# Fitting an antibody to a lysine-rich phage protein

One lysine on a helix of this clostridial phage protein is surrounded by the antibody: phenylalanines lie along its hydrocarbon stem, and acidic side chains meet its charged tip. More lysines flank it, with leucine and glutamate nearby.

The target, possibly one domain of the protein: MELSKDERIKKEIKRLKKLYKNLPKDKLSAVTSLIQNAAFMSVTLEDLQKAINENGCISTYQNGENQWGTKKSPEADVYNTMIKNYSAIIKQLTDMLPKEEQSSVKDELIDFIKAAK

The starting antibody Fv: VH: DVQLQESGPSLVKPSQTLSLTCSVTGDSISKGFWSWIRKFPGNRLEYMGFVGGGISPYYNPSLKSRISITRDTSKNQYYLDLNSVTTEDTATYYCANDDLDYWGQGTLVTVSA VL: DIVLTQSPATLSVTPGNSVSLSCRASQSISDQLHWYQQKSHESPRLLIKYASSRASGIPSRFSGSGSGTDFTLSINSVETEDFGMYFCQQDEDLPETFGGGTKLEIK

Here is the predicted structure of the unmutated complex.
Amino acid sequence: MELSKDERIKKEIKRLKKLYKNLPKDKLSAVTSLIQNAAFMSVTLEDLQKAINENGCISTYQNGENQWGTKKSPEADVYNTMIKNYSAIIKQLTDMLPKEEQSSVKDELIDFIKAAK
Amino acid sequence: DVQLQESGPSLVKPSQTLSLTCSVTGDSISKGFWSWIRKFPGNRLEYMGFVGGGISPYYNPSLKSRISITRDTSKNQYYLDLNSVTTEDTATYYCANDDLDYWGQGTLVTVSA
Amino acid sequence: DIVLTQSPATLSVTPGNSVSLSCRASQSISDQLHWYQQKSHESPRLLIKYASSRASGIPSRFSGSGSGTDFTLSINSVETEDFGMYFCQQDEDLPETFGGGTKLEIK
């Protein structure tokens, strides 16, 4: 079933909230902001992976009349920047879990990789 | 598409344990969350809890000391155990996926002497 | 727990007429409100997700609106297959909760 981007983000937010169901109330507002950002980034990274798989990492551009060059595609540039930010957020989210749960939850936090088979 | 099917006894005596199985096809229960819901006579629905996500199960506080939800990923099944039942536990029991967009057919469990 | 109050409890309608069903939450649930239909001897069927988004395969005569605490399910030109129970459900906070239902019946 095809979901809109907003629906994919809302579904990811719900999934991440369940992983953090046991957090104390004083941590909840900070976790909510991180979850919202992580959900947006996860969905966006999935879309960027699709675009990169279809179009490659190199694009051509015109640098003036009769001048041509190549550069990384815009999708690849955004992907490289966003994956670093996403990794930082995933580390923050992982660090908020009890240590005994961190290894079992690790694969559940990064759901977009599973969709890219 | 995902399909869920409840199975178990339709009659349970008071004070006994109600035990149900949900069999899932079309998706793996090793990922995501999987739910139990029940519907009482009079059309009142109650969310009972979930299992999955690599974390401890969730149980509705109204049931917490009586309920256990477990899974067997090798069989692609998950289970409901409800201890010390009374006639007030008579209901139709449903299993469902996390989004509650795929439900089993439901199984009526009557608690009666 | 977040209480969802549905009104009216019963709604009698002649096929072809339009109806609106109300769901009110005891605290804000933003757009985390979903609508289900349940006919006799059937499982609940998801109609509307996130207050206003029709689920796959749901006829366009069903629509949802609202956010926060006040939500509405509208059925334009009710058909005979639409009679049954309608439930709202929230998943903003645990435990997830359901409204008491509205019975839509033939007048």

All structures and outcomes here are computed, so better and worse reflect predictions rather than measured affinities. Numbering is sequential along each chain. Antibody residues are marked heavy or light, and unmarked residues, like that central Lys18, are the target's. Each mutant is built on and compared with the best design so far, called the template.

## 1. Light D91Y

Light Asp91, in CDR-L3, lies against Lys14 and forms a salt bridge with it. With tyrosine here, predicted affinity is far lower, and the complex cannot be modelled with confidence. Lost charge pairing and added bulk are both plausible causes.

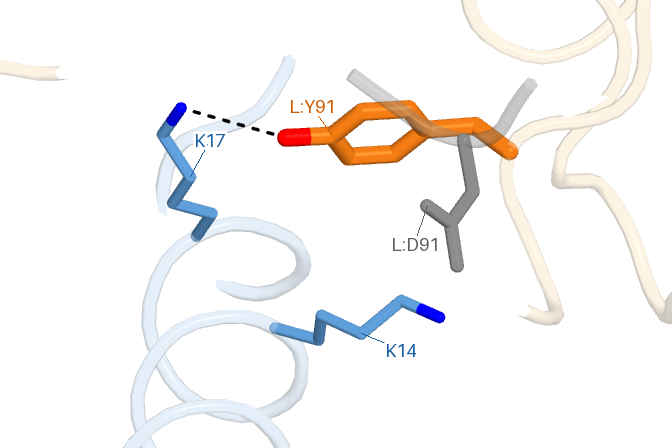
Light D91Y near Lys14 and Lys17, with the old side chain gray, the new one orange and target residues blue. Here and below, any dashes link polar atoms that lie close in one sampled model; the text counts only contacts that most of the models share.

## 2. Heavy G53F/light D91Y

Heavy Gly53, in CDR-H2, only grazes Leu19, Val105 and Glu108, while light Asp91 pairs with Lys14. Making both aromatic is predicted to diminish binding sharply, again with no reliable pose. Light D91Y does that alone, so we learn little about the phenylalanine.

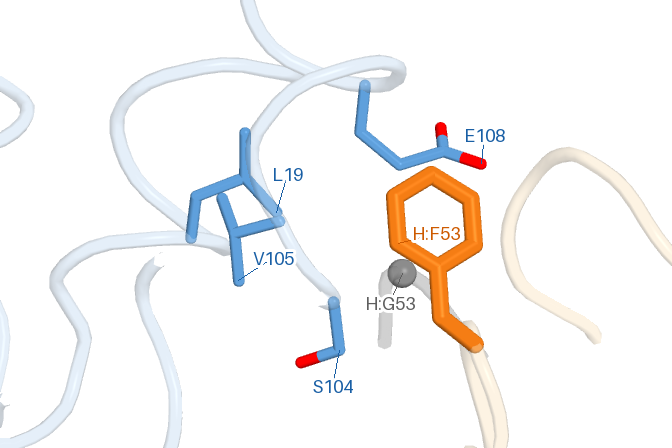
Heavy G53F laid onto the template's pose, with Leu19, Ser104, Val105 and Glu108.

## 3. Heavy K31Y/light D31T

Heavy Lys31, in CDR-H1, sits near the like-charged Lys114, and light Asp31, in CDR-L1, forms a salt bridge with Lys10. The predicted effect is neutral. The tyrosine finds no lasting partner, and the threonine hydrogen-bonds to Lys10. Relieved repulsion may offset a weakened attraction, or neither may matter much.

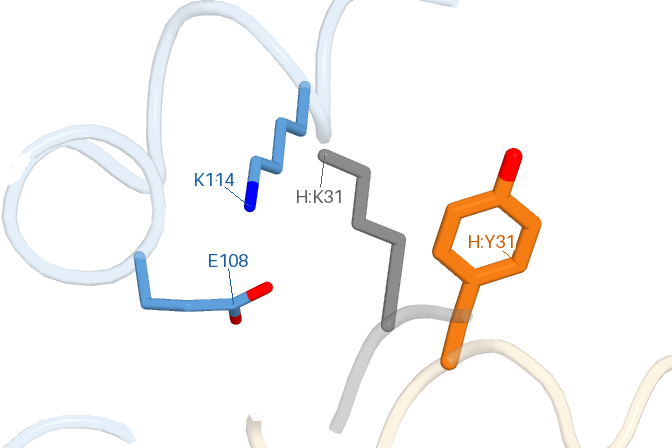
Heavy K31Y beside Glu108 and Lys114.

## 4. Heavy I55V/light Y50F

Heavy Ile55, in CDR-H2, rests on Leu19 and Lys21; light Tyr50, in CDR-L2, rests on Glu7 and Lys10. This mutant is superior by the score and becomes the template.

The valine keeps Leu19 and trades Lys21 for Glu101. The phenylalanine retains the tyrosine's contacts, suggesting the hydroxyl is dispensable, and light Asp31 now packs against Lys10. Slightly smaller side chains may seat more snugly, though neither substitution can be credited separately.

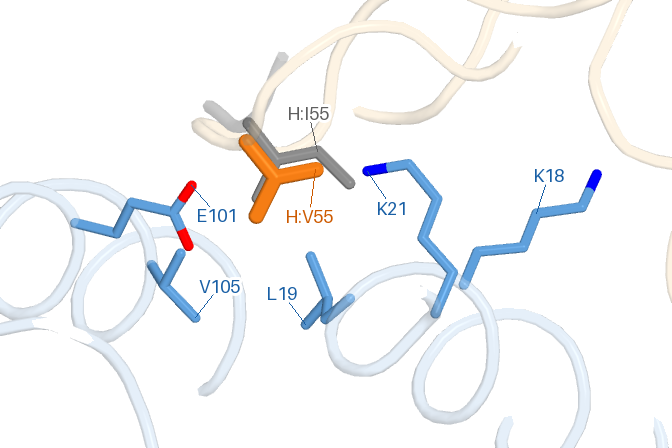
Heavy I55V among Lys18, Leu19, Lys21, Glu101 and Val105.

## 5. Light E92Q

Light Glu92, in CDR-L3, makes a salt bridge with Lys17. Swapping in its neutral counterpart leaves predicted affinity about the same. The glutamine hardly reaches Lys17, so that charge pair seems to contribute little. The template keeps glutamate.

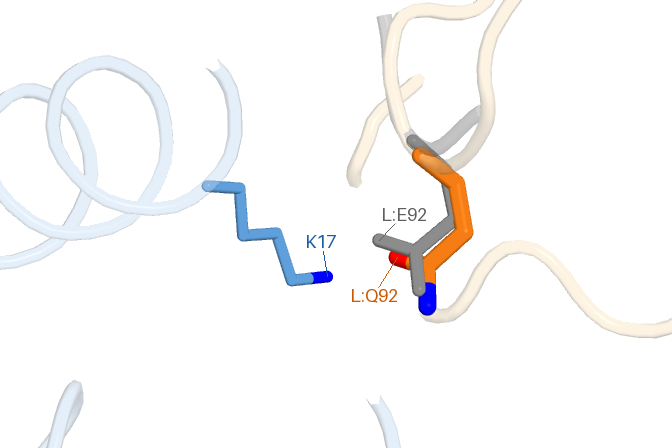
Light E92Q next to Lys17.

## 6. Heavy F33R

Heavy Phe33, in CDR-H1, covers Arg15, Lys18 and Leu19. The predicted effect of arginine is negative. It still lies along Arg15 and Lys18, but loses Leu19 and brings positive charge close to Lys18. That repulsion probably outweighs a new salt bridge between heavy Asp99 and Lys14.

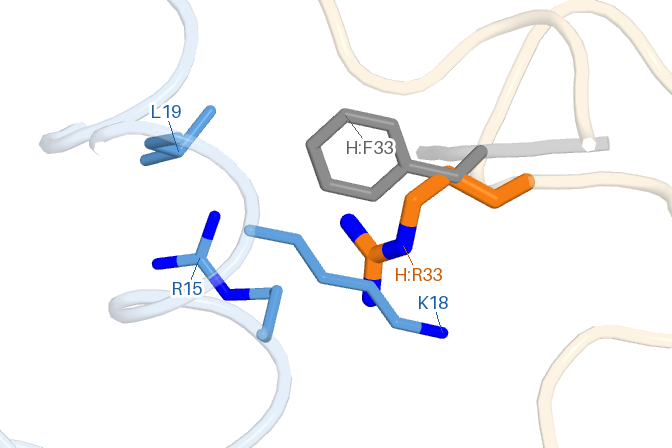
Heavy F33R facing Arg15, Lys18 and Leu19.

## 7. Heavy V55M/S56D

Heavy Val55 contacts Leu19 and Glu101. Its neighbor, heavy Ser56, has a backbone hydrogen bond with Lys21 and also bonds to Asn22. The mutant is inferior by the score. Methionine leaves both of valine's partners for Val105, and aspartate keeps only the Lys21 bond. Either loss could be responsible.

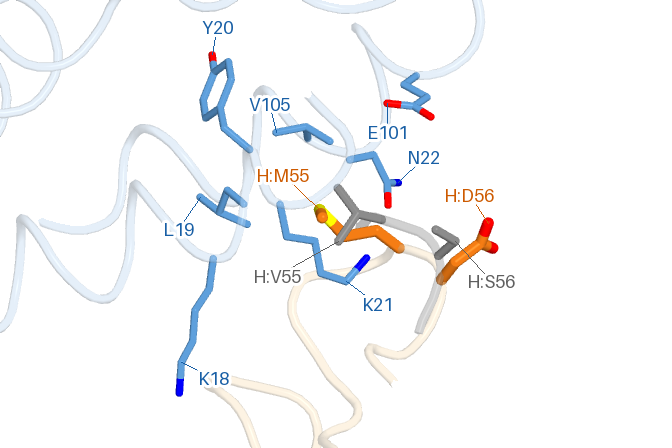
Heavy V55M/S56D with Leu19, Lys21, Asn22, Glu101 and Val105.

## 8. Light Q32N

Light Gln32, in CDR-L1, just brushes Lys10. Shortening it makes no real difference to predicted binding, and the template stands. The asparagine has no consistent contact, and light Glu96 loses its salt bridge to Lys14, apparently at little cost.

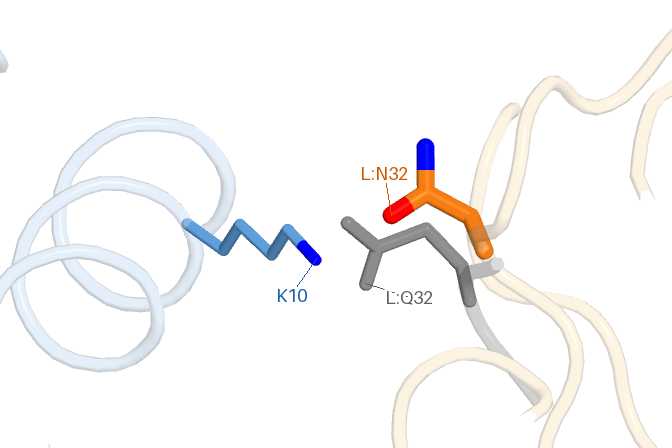
Light Q32N near Lys10.

## 9. Heavy V55F/S56T

Again the substitutions replace heavy Val55, against Leu19 and Glu101, and heavy Ser56, bonded to Lys21 and Asn22. Predicted affinity is lower. Threonine preserves serine's hydrogen bonds, while phenylalanine touches Glu101 and Ser104 but not Leu19. As with methionine, a larger residue may fit poorly against that leucine, although neither is tested alone.

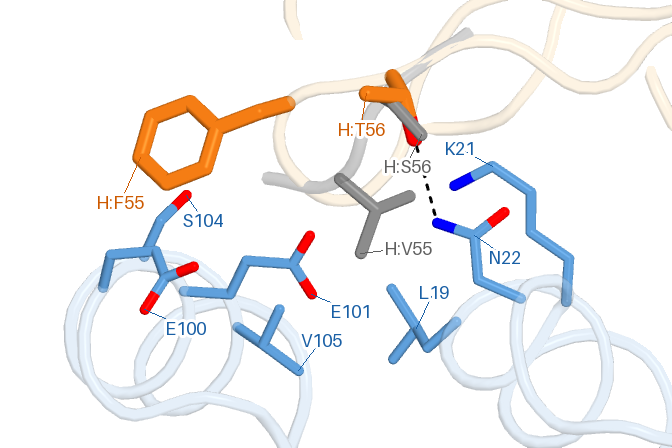
Heavy V55F/S56T with Leu19, Lys21, Asn22, Glu101 and Ser104.

## 10. Heavy F33L

The ring of heavy Phe33, spanning Arg15, Lys18 and Leu19, gives way to leucine. This is predicted to boost binding, and the mutant becomes the template.

The leucine packs only against Lys18. Light Leu94 now joins it there, and heavy Asp99 gains a salt bridge to Lys14, though some contacts vanish, including the bonds from heavy Ser56 to Asn22 and light Glu96 to Lys14. A smaller nonpolar residue may let the loops settle around Lys18 without the repulsion arginine brings.

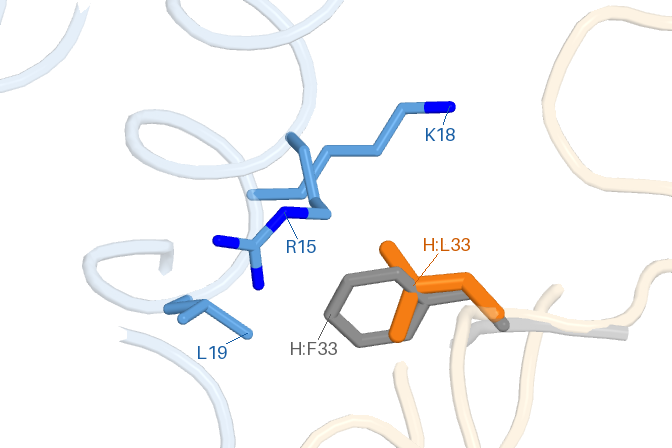
Heavy F33L beside Arg15, Lys18 and Leu19.

## 11. Light D31N/L94F

Light Asp31 pairs with Lys10, and light Leu94, in CDR-L3, leans on Lys18. Together these substitutions are predicted to diminish binding. Asparagine makes a hydrogen bond in place of the salt bridge, and phenylalanine touches both Lys18 and Lys21. Since losing the same charge was tolerated in mutant 3, crowding by the ring is a reasonable, unproven suspect.

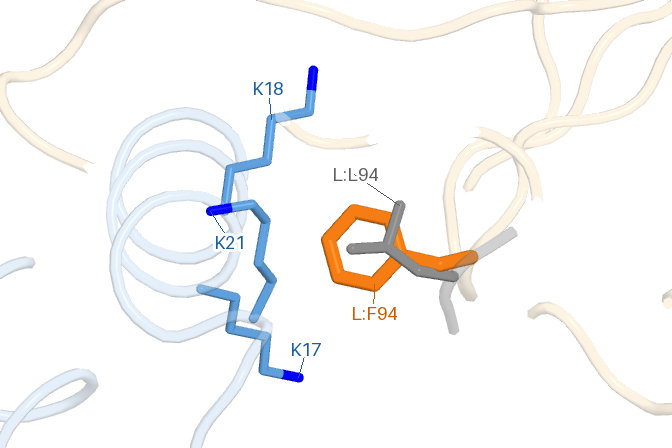
Light L94F near Lys17, Lys18 and Lys21.

## 12. Heavy D101R

Heavy Asp101, in CDR-H3, makes only glancing contact with Met1. Reversing its charge leaves the score essentially level, so it is not adopted. Arginine is equally peripheral. Elsewhere, new backbone hydrogen bonds to Lys18 and Met1 may balance the loss of heavy Asp99's link to Lys14 and light Leu94's packing on Lys18.

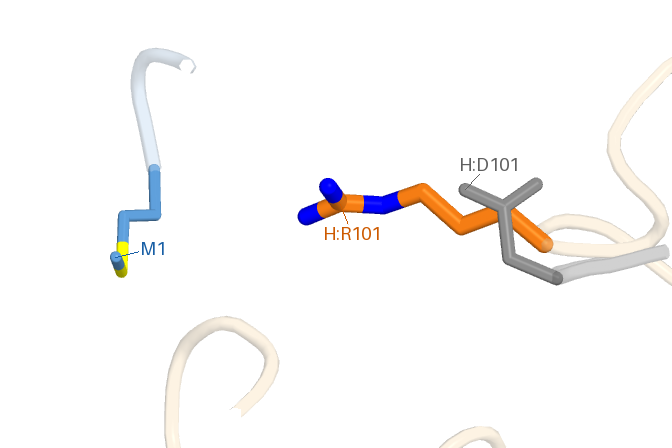
Heavy D101R near Met1.

## 13. Heavy L33Q/light L94W

Both leucines, heavy Leu33 and light Leu94, lie against Lys18. The predicted effect of replacing them is strongly negative. Glutamine stays on Lys18, tryptophan packs on Lys21 instead, and heavy Lys31 comes close to the like-charged Lys114. Polarity on one side and bulk on the other probably spoil the nonpolar sleeve around Lys18, in unknown proportions.

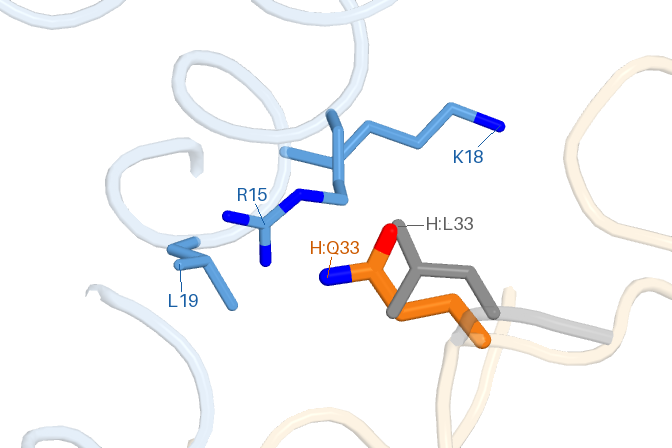
Heavy L33Q with Arg15, Lys18 and Leu19.

## 14. Heavy S56N/light Q32N

Heavy Ser56 now has backbone hydrogen bonds with Lys21 and Glu101, while light Gln32 skims Lys10. Predicted affinity is effectively unchanged, and the template remains. Heavy Asn56 keeps those bonds and adds a side-chain bond to Glu101; light Asn32 just reaches Lys14. The extra bond may merely replace one to water.

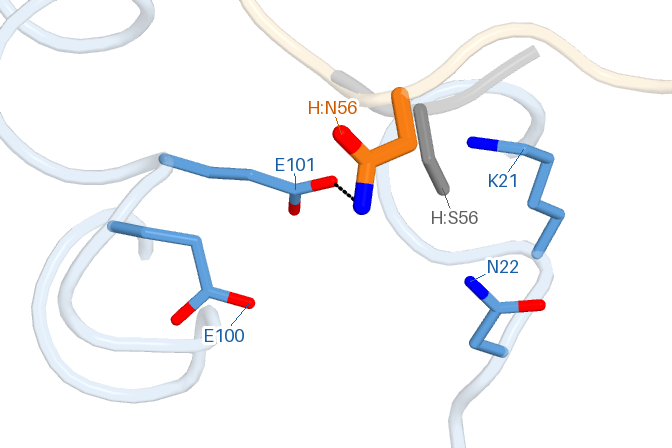
Heavy S56N with Lys21, Asn22, Glu100 and Glu101.

## 15. Heavy G53M/heavy S56N/light E92Q

Heavy Gly53 scarcely meets Leu19, Val105 and Glu108, heavy Ser56 bonds to Lys21 and Glu101, and light Glu92 pairs with Lys17. Predicted affinity is higher, and all three substitutions enter the template.

Methionine packs against Arg15, Leu19, Glu108 and Leu109, and takes over a backbone hydrogen bond to Ser104 from heavy Gly54. Asparagine again bonds to Glu101, and glutamine makes a backbone hydrogen bond with Lys17. Those two appeared in neutral mutants earlier, so a flexible, hydrophobic methionine filling space between helices is the likeliest explanation, though it is never tested alone.

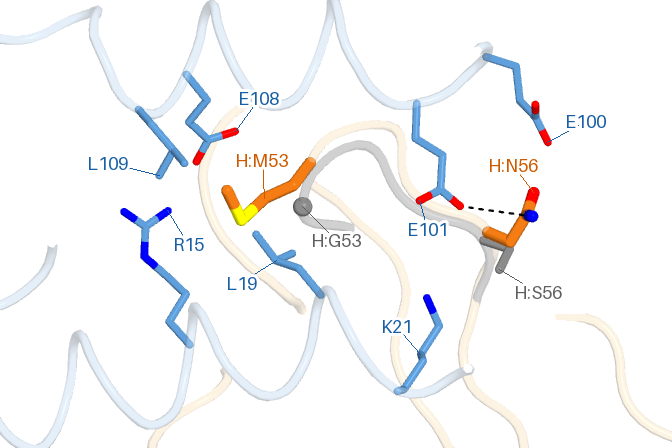
Heavy G53M/S56N with Arg15, Leu19, Lys21, Glu101, Glu108 and Leu109.

## 16. Heavy K31R/heavy V55G/light F50Y

Heavy Lys31 now touches Glu108 and pairs with Asp111. Heavy Val55 rests on Leu19 and Glu101, and light Phe50 on Glu7 and Lys10. The mutant is far inferior by the score, with no dependable pose to inspect. Arginine keeps the charge and tyrosine restores the starting residue, so suspicion falls on glycine, which removes packing and may loosen CDR-H2.

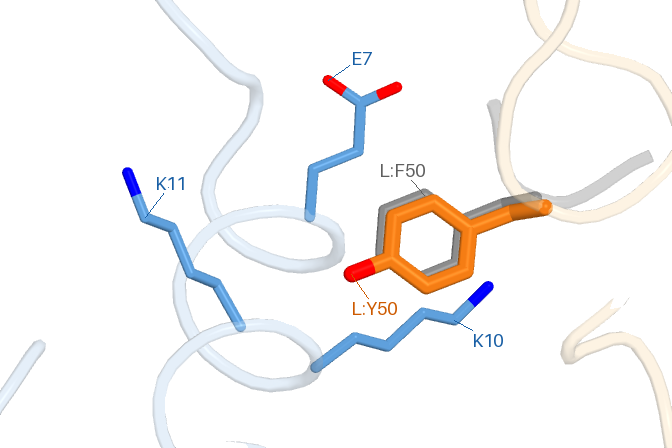
Light F50Y beside Glu7, Lys10 and Lys11.

## What the target wants

Mutant 15 is the best design, carrying heavy F33L/G53M/I55V/S56N and light Y50F/E92Q. Its predicted affinity is far higher than the starting antibody's, and its interface is modelled with confidence.

Its sequence: VH: DVQLQESGPSLVKPSQTLSLTCSVTGDSISKGLWSWIRKFPGNRLEYMGFVGMGVNPYYNPSLKSRISITRDTSKNQYYLDLNSVTTEDTATYYCANDDLDYWGQGTLVTVSA VL: DIVLTQSPATLSVTPGNSVSLSCRASQSISDQLHWYQQKSHESPRLLIKFASSRASGIPSRFSGSGSGTDFTLSINSVETEDFGMYFCQQDQDLPETFGGGTKLEIK

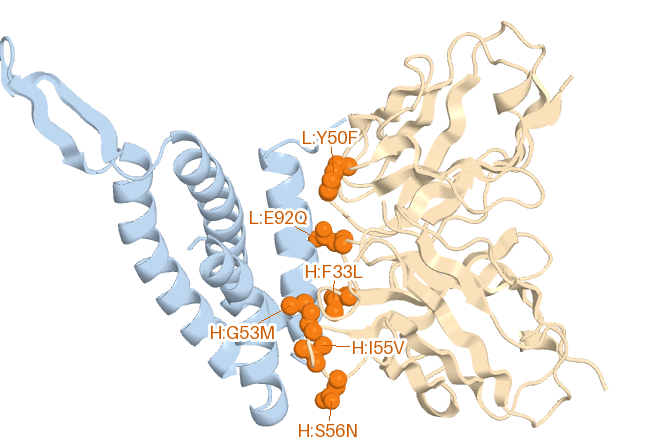
The final complex, with the target pale blue, the antibody pale orange and side chains that differ from the start as orange spheres.

The predictions favor acids facing the central lysines: light Asp91 at Lys14, heavy Asp99 at Lys11 and Lys14, and heavy Asp98 and light Glu96 at Lys18. Of these, only light Asp91 is tested. The charge facing Lys17 appears optional.

They also favor moderate, nonpolar side chains around the stem of Lys18, with leucines at heavy 33 and light 94 alongside heavy Phe50. Near Leu19, the preferred combination is methionine at heavy 53, compact valine at heavy 55 and a small polar residue at heavy 56. Phenylalanine at light 50 suits Glu7 and Lys10.

The predictions argue against tyrosine at light 91 and positive charge at heavy 33. Less certainly, because these came with other substitutions, they suggest avoiding glutamine at heavy 33, aromatic rings at light 94, and either glycine or bulky residues at heavy 55.